Student: The target is a NUDIX domain-containing protein from Alphaproteobacteria: MSAPLPAEGPEAEAFAPMGDWSSPGARRGAAVLIHDAAGRVLMQLRDDIDTVAARGQWCLFGGGVEPGESLLEAALRELEEETGLTPPAAGLTPFLRAVSTAPARTRLYVYRLARAVDPAAIRLGEGAGFALLTPAQVARYEIVPFQRPILEHHFANPG

The starting binder is a nanobody: EVQLVESGGGLVQAGGSLRLFCAASGFMISRLRTAWLRQAPGKRREWVAYIRRRGRTRYADSVRDRFTISRDNAKNTVSLQMNSLKPEDTAIYFCAALKRWAGDRLNNDSEYSHWGQGTQVTVSS

Folding the sequences together gives this model.
């Protein structure tokens, strides 16, 4: 069923593993699943910039972890850069870690954050758009494939 | 289509200064994470500096305090001011755009989606 998980240190080990960890790549990413009291999740619609592997699909806000950054620092930095949101670090809780199905096999660490989102406060830094998606919309819309199980797990365990 | 075009290379004496420019077309430079890399003769390409979408900068140790990366959104350009040049700075300098998930392996070409053609910098002793 599953190979032993690679040792990753205490911060990474706070995230419950999901999916196939037998051949993770070297690159790490951090993302934030923001969900509101109505059960909606904040998501980004990817555009067709050459660097976007998931063009035309919806995904969580996040990006690559840089040398010397913690996972939390990367998540907060990417959230601010991509949306303009600067929530307190204490509001982010480790949720899941998964390996991308794209060739780089990026190790993605997903934080959860419960908060209301004022759409007027979003300053979108990348992508064609954003939306607060209901569970029904997530079920219907084209989601980056490896992130769909993460969202489904969230809806089954909203915390 | 995103295109990046470098300019400003040339011959300069050691101790001198030179400013490189990277002009972007097909996308707003303010929405890219843009890096400079260089490749000296017989050497592997190495990362020099980058600038993030909101203006945060980072530098390789070999150029820290001598080189400054900056961005001009109105002209849709990124530049690299190179001061106190040394013969070991001689290289072809490339402008490149980082992929979204990139950032922890900056010397690896796979971190970048787009490249300029390069501009030669030669520092004479």
């Amino acid at each position: 069923m599953s190979a032993p998980l690679p040792a990753e240190g205490p911060e990474a080990e706070a995230f419950a593993p999901m999916g196939d960890w037998s051949s993770p790549g070297a690159r790490r990413g951090a993302a934030v699943l923001i969900h509101d009291a109505a059960g909606r999740v904040l998501m980004q619609l990817r555009d067709d910039i050459d660097t976007v592997a998931a063009r035309g699909q919806w995904c969580l806000f996040g990006g690559g972890v840089e040398p010397g950054e913690s996972l939390l620092e990367a998540a907060l930095r990417e959230l601010e850069e991509e949306t303009g949101l600067t929530p307190p670090a204490a509001g982010l809780t480790p949720f899941l870690r998964a390996v991308s199905t794209a060739p780089a096999r990026t190790r993605l660490y997903v934080y959860r954050l419960a908060r209301a989102v004022d759409p007027a406060a979003i300053r979108l830094g990348e992508g064609a758009g954003f939306a607060l998606l209901t569970p029904a919309q997530v079920a219907r819309y084209e989601i980056v494939p490896f992130q769909r199980p993460i969202l489904e797990h969230h809806f089954a365990n909203p915390g | 289509e995103v295109q990046l075009v470098e300019s400003g290379g040339g011959l300069v004496q050691a101790g001198g200064s030179l400013r490189l420019f990277c002009a972007a077309s097909g996308f707003m430079i303010s929405r890219l994470r843009t890096a400079w890399l260089r490749q000296a003769p017989g050497k592997r390409r190495e990362w020099v500096a980058y600038i993030r979408r909101r203006g945060r900068t980072r530098y390789a140790d070999s150029v820290r305090d001598r080189f400054t990366i900056s961005r001009d959104n109105a002209k849709n350009t990124v530049s690299l001011q190179m001061n106190s040049l040394k013969p070991e700075d001689t290289a072809i300098y490339f402008c490149a755009a980082l992929k979204r998930w990139a950032g922890d392996r900056l010397n690896n070409d796979s971190e970048y989606s787009h490249w300029g053609q390069g501009t030669q910098v030669t520092v004479s002793s």

Where do they meet?

Tutor: The site combines an acidic patch (target E66, E78, E80, E81, E82 and E126), a glycine-rich surface (target G29, G62 and G63), and loops carrying target R27 and I49. Numbering is sequential along each chain, without an antibody scheme. Every structure and outcome here is a computed prediction, not a measurement. Each candidate is compared with the reference, the best design so far.

Student: Would the binder bind better or worse after R54D, in CDR2?

Tutor: Worse, by prediction. Binder R54 forms a salt bridge with target E80 and rests against target E81. The aspartate candidate has no reliable bound structure, but repulsion from those glutamates is plausible.

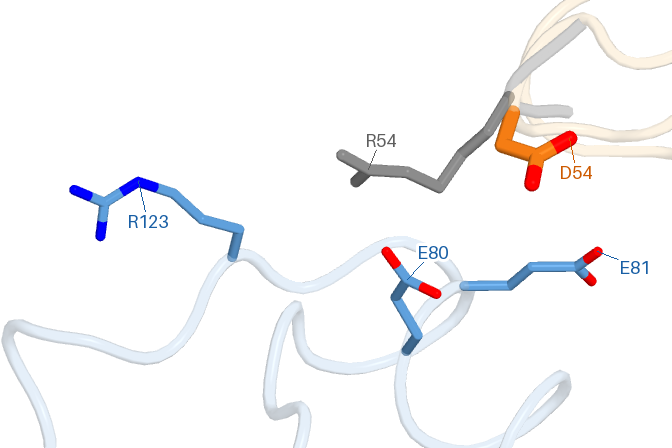
R54D beside target E80, E81 and R123, with the old side chain gray, the new one orange and target residues blue. These views use one predicted model apiece and draw its polar contacts as dashes; only those that persist from model to model count as bonds in the text.

Student: Does R53K, next door, help or hurt?

Tutor: Neither, in the model, so the reference stays. Binder R53 pairs with target E78, E81, E82 and E126, whereas lysine keeps only the bridge to E126. The arginine's network may be worth less than it looks.

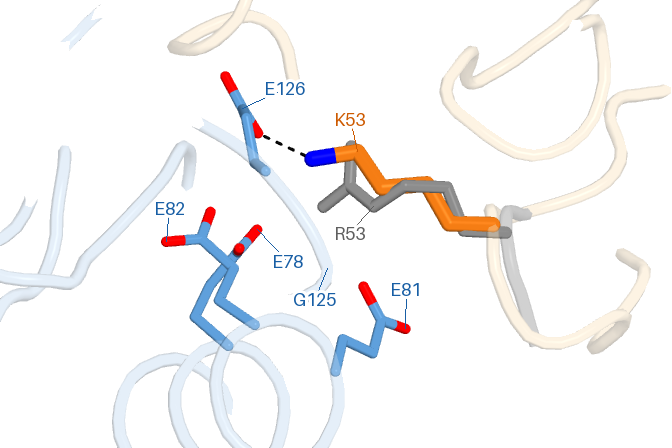
R53K with target E78, E81, E82 and E126.

Student: Is R53Y a gain or a loss for binding?

Tutor: Seemingly a wash, as predicted binding is similar, and the reference stands. Tyrosine gives up the salt bridges, lies against target G125 and E126, and hydrogen-bonds to the latter. Binder R56 gains a bridge to target E81, which may compensate, though binder R54 loses its own.

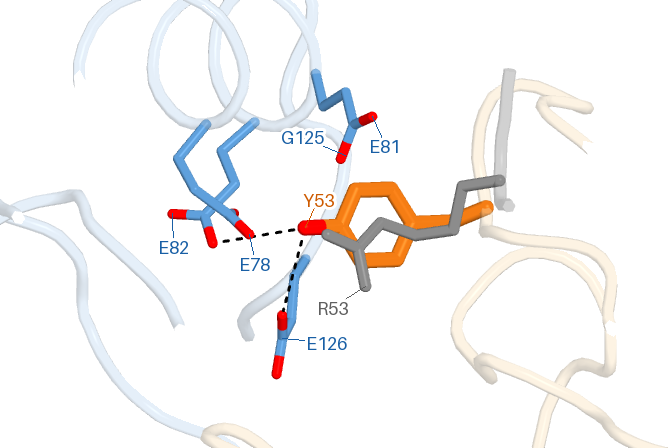
R53Y with target E78, E81, E82, G125 and E126.

Student: Is the R33N candidate, altered in CDR1, going to bind worse?

Tutor: Yes, it is expected to. Binder R33 pairs with target E66, and neutral asparagine cannot form a salt bridge. That explanation is an inference, since the candidate cannot be placed with confidence.

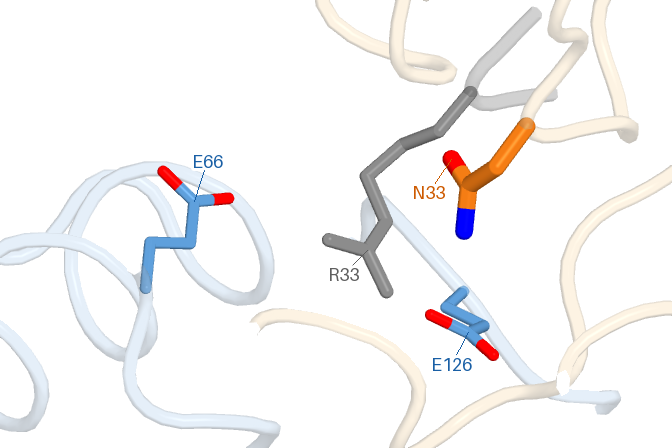
R33N with target E66 and E126.

Student: If we swap in R100K, in CDR3, does the binder hold on any differently?

Tutor: Yes, it is predicted to hold on better, and this becomes the reference. The arginine hydrogen-bonds to target Q44. Lysine instead reaches the backbone of target G62 and forms salt bridges with target E82 and E126. Both sit near the positive target R46, but lysine's compact tip may fit among these partners more easily.

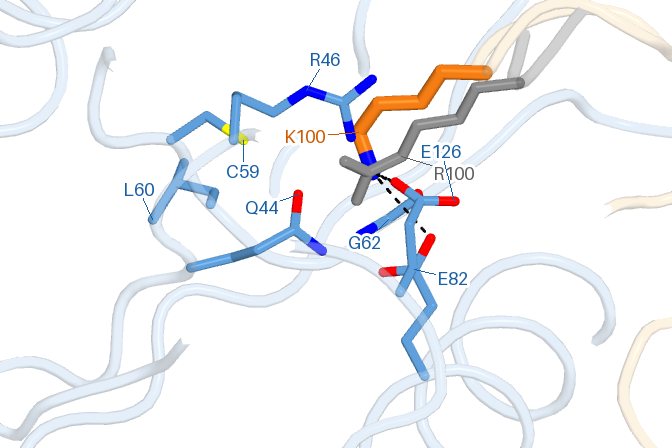
R100K with target Q44, R46, G62, E82 and E126.

Student: Does K100S strengthen binding?

Tutor: No, modelled binding gets weaker, so lysine stays. Serine only brushes target R46 and E126, apparently lacking the reach and charge behind lysine's backbone hydrogen bond and salt bridges.

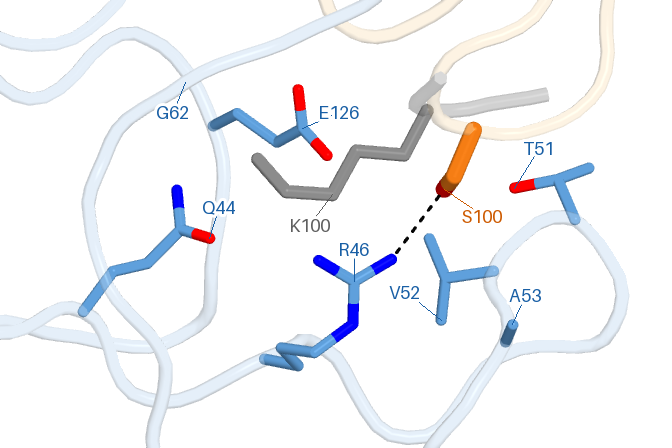
K100S with target Q44, R46, G62 and E126.

Student: Would binding be better or worse after R58Y, in CDR2?

Tutor: Worse, according to the prediction. In the current reference, binder R58 pairs with target E66, which tyrosine hardly contacts. Binder R53 also loses its bridges to target E78, E81 and E82. Removing this positive charge probably makes a poorer match for the acidic patch.

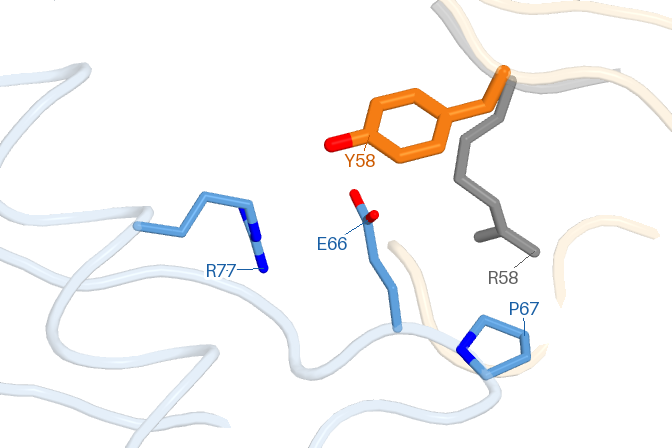
R58Y with target E66, P67 and R77.

Student: Does combining R52L in CDR2 with W101S in CDR3 help or hurt?

Tutor: It hurts predicted binding badly. Binder R52 bridges target E66 and E81, while binder W101 lies across target G29, G62, G63 and L108. The pair removes a charge and a broad ring, and no dependable complex emerges. The blame cannot be divided between the mutations.

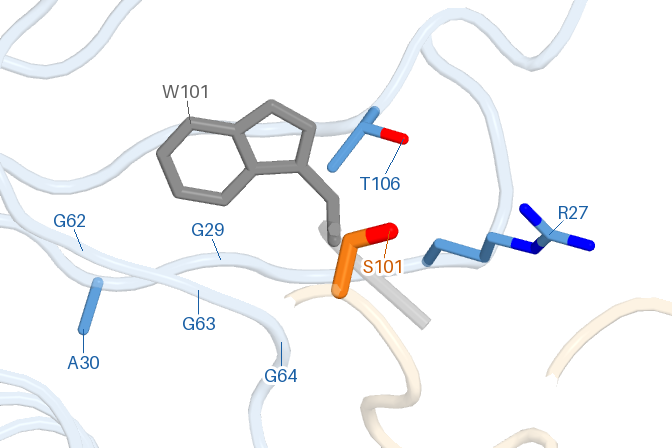
W101S with target G29, G62, G63 and G64.

Student: Is F27R in CDR1, together with W101Q, a gain or a loss?

Tutor: A loss, as computed. Binder F27 rests on target D47 and I49; arginine keeps the I49 contact and adds a salt bridge and a backbone hydrogen bond to D47. Glutamine, however, only grazes target R27, G64 and T106. Losing the tryptophan's packing may outweigh the new bonds, though neither mutation is tested alone.

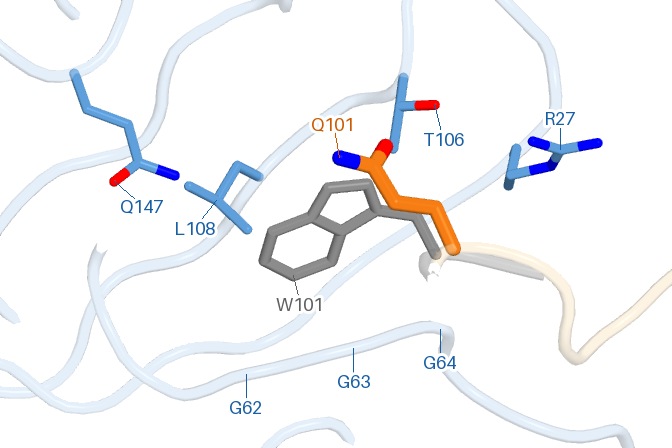
W101Q with target R27, G62, G63, G64, T106 and L108.

Student: Is a candidate with only W101E going to bind worse?

Tutor: Yes, worse in the model. Glutamate forms a salt bridge with target R27 but gives up the glycine-rich surface. Glycines leave backbone exposed for a flat ring to lie on, and a charge pair seems a poor substitute.

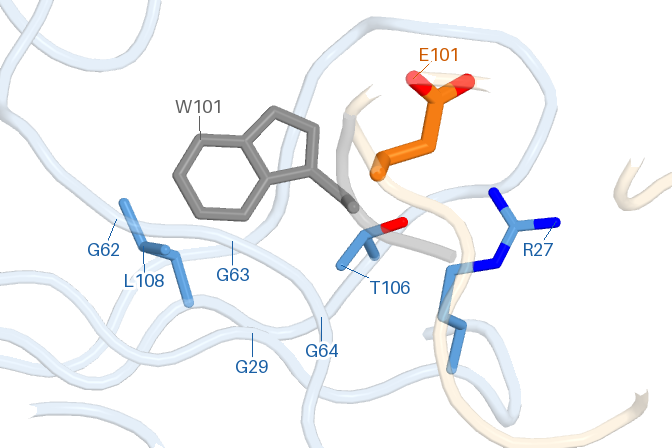
W101E with target R27, G29, G62, G63 and L108.

Student: If we swap in E111W, in CDR3, does the binder's hold change?

Tutor: Yes, it is predicted to lose much of its hold. Binder E111 pairs with target R27, and tryptophan removes that charge while adding bulk. With no trustworthy bound structure, this candidate alone cannot tell us which matters.

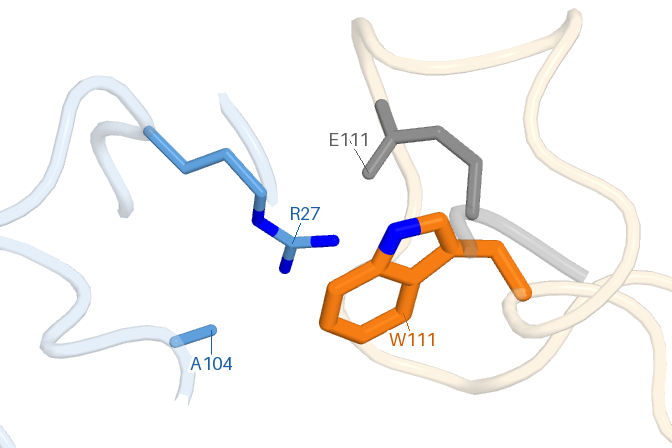
E111W with target R27 and A104.

Student: Does R53T strengthen binding?

Tutor: Yes, it strengthens predicted binding and joins R100K in the reference. Threonine gives up the arginine's salt bridges and only skims target E81, G125 and E126. Meanwhile binder R33 gains bridges to target E82 and E126, and binder R56 to target E81, although binder R58 loses target E66. Since lysine and tyrosine change little, small size may be what helps, leaving room for neighboring arginines.

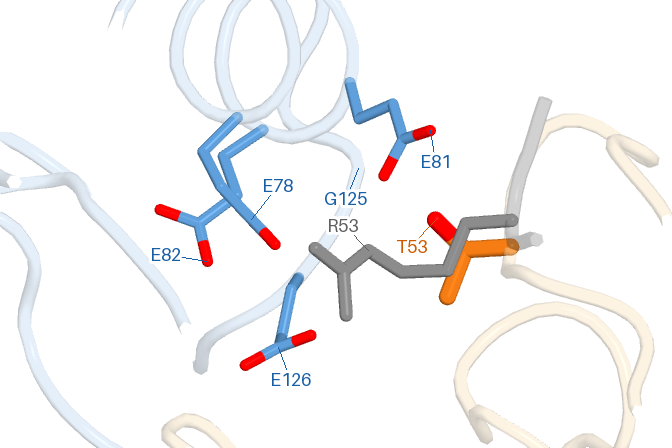
R53T with target E78, E81, E82, G125 and E126.

Student: Would the binder bind better or worse after E111A?

Tutor: Better, by prediction, so it is carried forward. Alanine loses the salt bridge and scarcely meets target R27, but the backbones of binder D104 and R105 now hydrogen-bond to that arginine, and binder W101 adds contact with target A31. A small residue may let CDR3 settle more closely. It also suggests that bulk, more than lost charge, is the trouble with E111W.

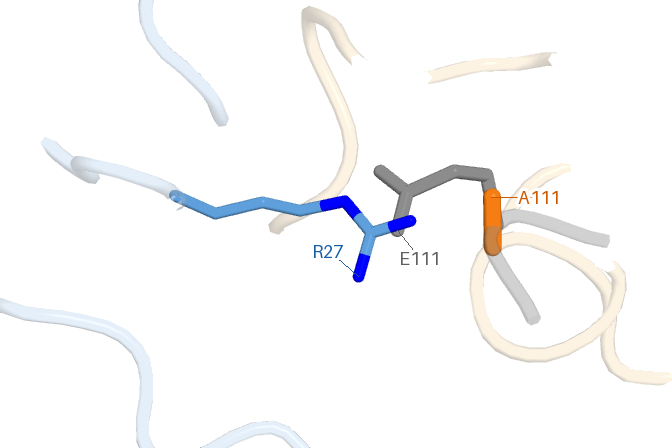
E111A with target R27.

Student: Does R56E, in CDR2, help or hurt?

Tutor: It hurts severely in the model. In this reference, binder R56 bridges target E66 and E81. Reversing its charge probably turns attraction into repulsion, though there is no reliable complex to inspect.

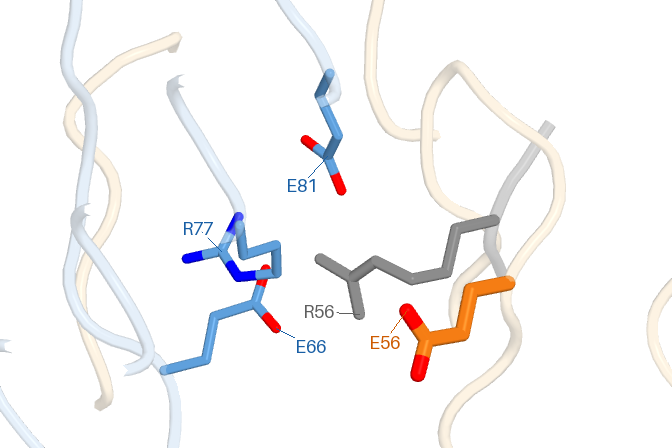
R56E with target E66, R77 and E81.

Student: Is S113L, in CDR3, a gain or a loss in your view?

Tutor: A large predicted loss. Binder S113 has no consistent target contact in the reference, and the leucine candidate finds no convincing placement. The contacts do not explain this result.

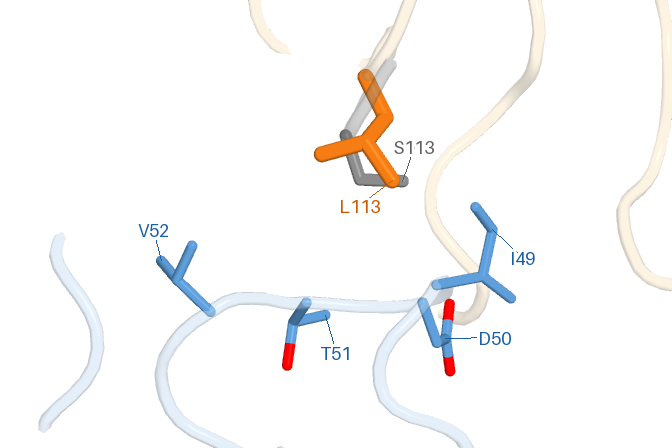
S113L with target I49, D50, T51 and V52.

Student: Is a candidate with N108D and S110D, both in CDR3, going to bind worse?

Tutor: No, it is expected to bind better, and it becomes the reference. At binder position 110, a hydrogen bond to target R27 becomes a salt bridge, while position 108 makes only glancing contact with that arginine before and after. Binder A102 also comes to rest against it. Extra negative charge plausibly suits this spot, but neither mutation can be credited separately.

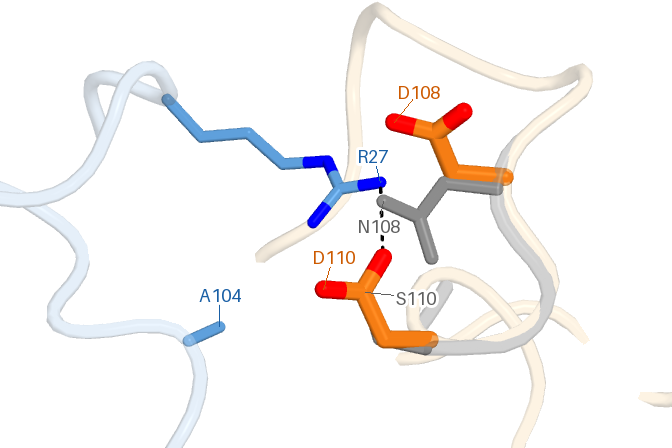
N108D and S110D with target R27 and A104.

Student: Which design is best overall?

Tutor: The one carrying R53T, R100K, N108D, S110D and E111A, which has a confidently modelled interface and is predicted to bind far better than the start: EVQLVESGGGLVQAGGSLRLFCAASGFMISRLRTAWLRQAPGKRREWVAYIRTRGRTRYADSVRDRFTISRDNAKNTVSLQMNSLKPEDTAIYFCAALKKWAGDRLNDDDAYSHWGQGTQVTVSS

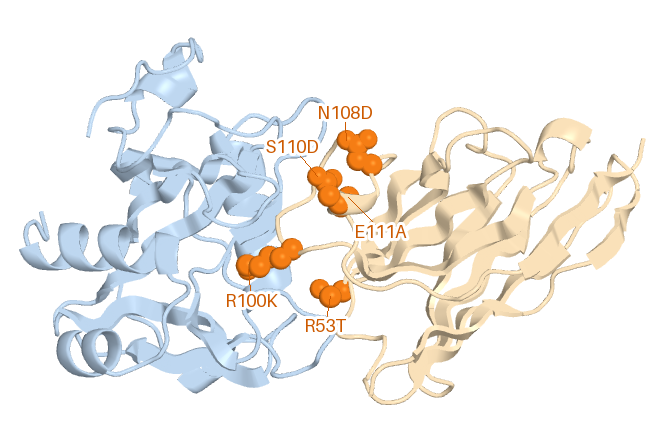
The whole final complex, with the target pale blue, the binder pale orange and side chains that differ from the start as orange spheres.

Student: What does this target want from a binder?

Tutor: The predictions favor arginines at binder positions 33, 54, 56 and 58, around the acidic patch, and probably at 52, which is only changed in a pair. Among them, position 53 does best with the smaller threonine. In CDR3, they favor lysine at 100 to reach target E82 and the backbone of G62, and tryptophan at 101 to cover the glycine-rich surface. Near target R27, they favor alanine at binder position 111 and the aspartates at 108 and 110, taken together.

They argue against acidic residues at binder positions 54 and 56, serine at 100, polar replacements for the ring at 101, tryptophan at 111 and leucine at 113. They also suggest that a salt bridge is not always worth keeping: at 53 and 111, a smaller side chain appears to let neighbors make better contacts.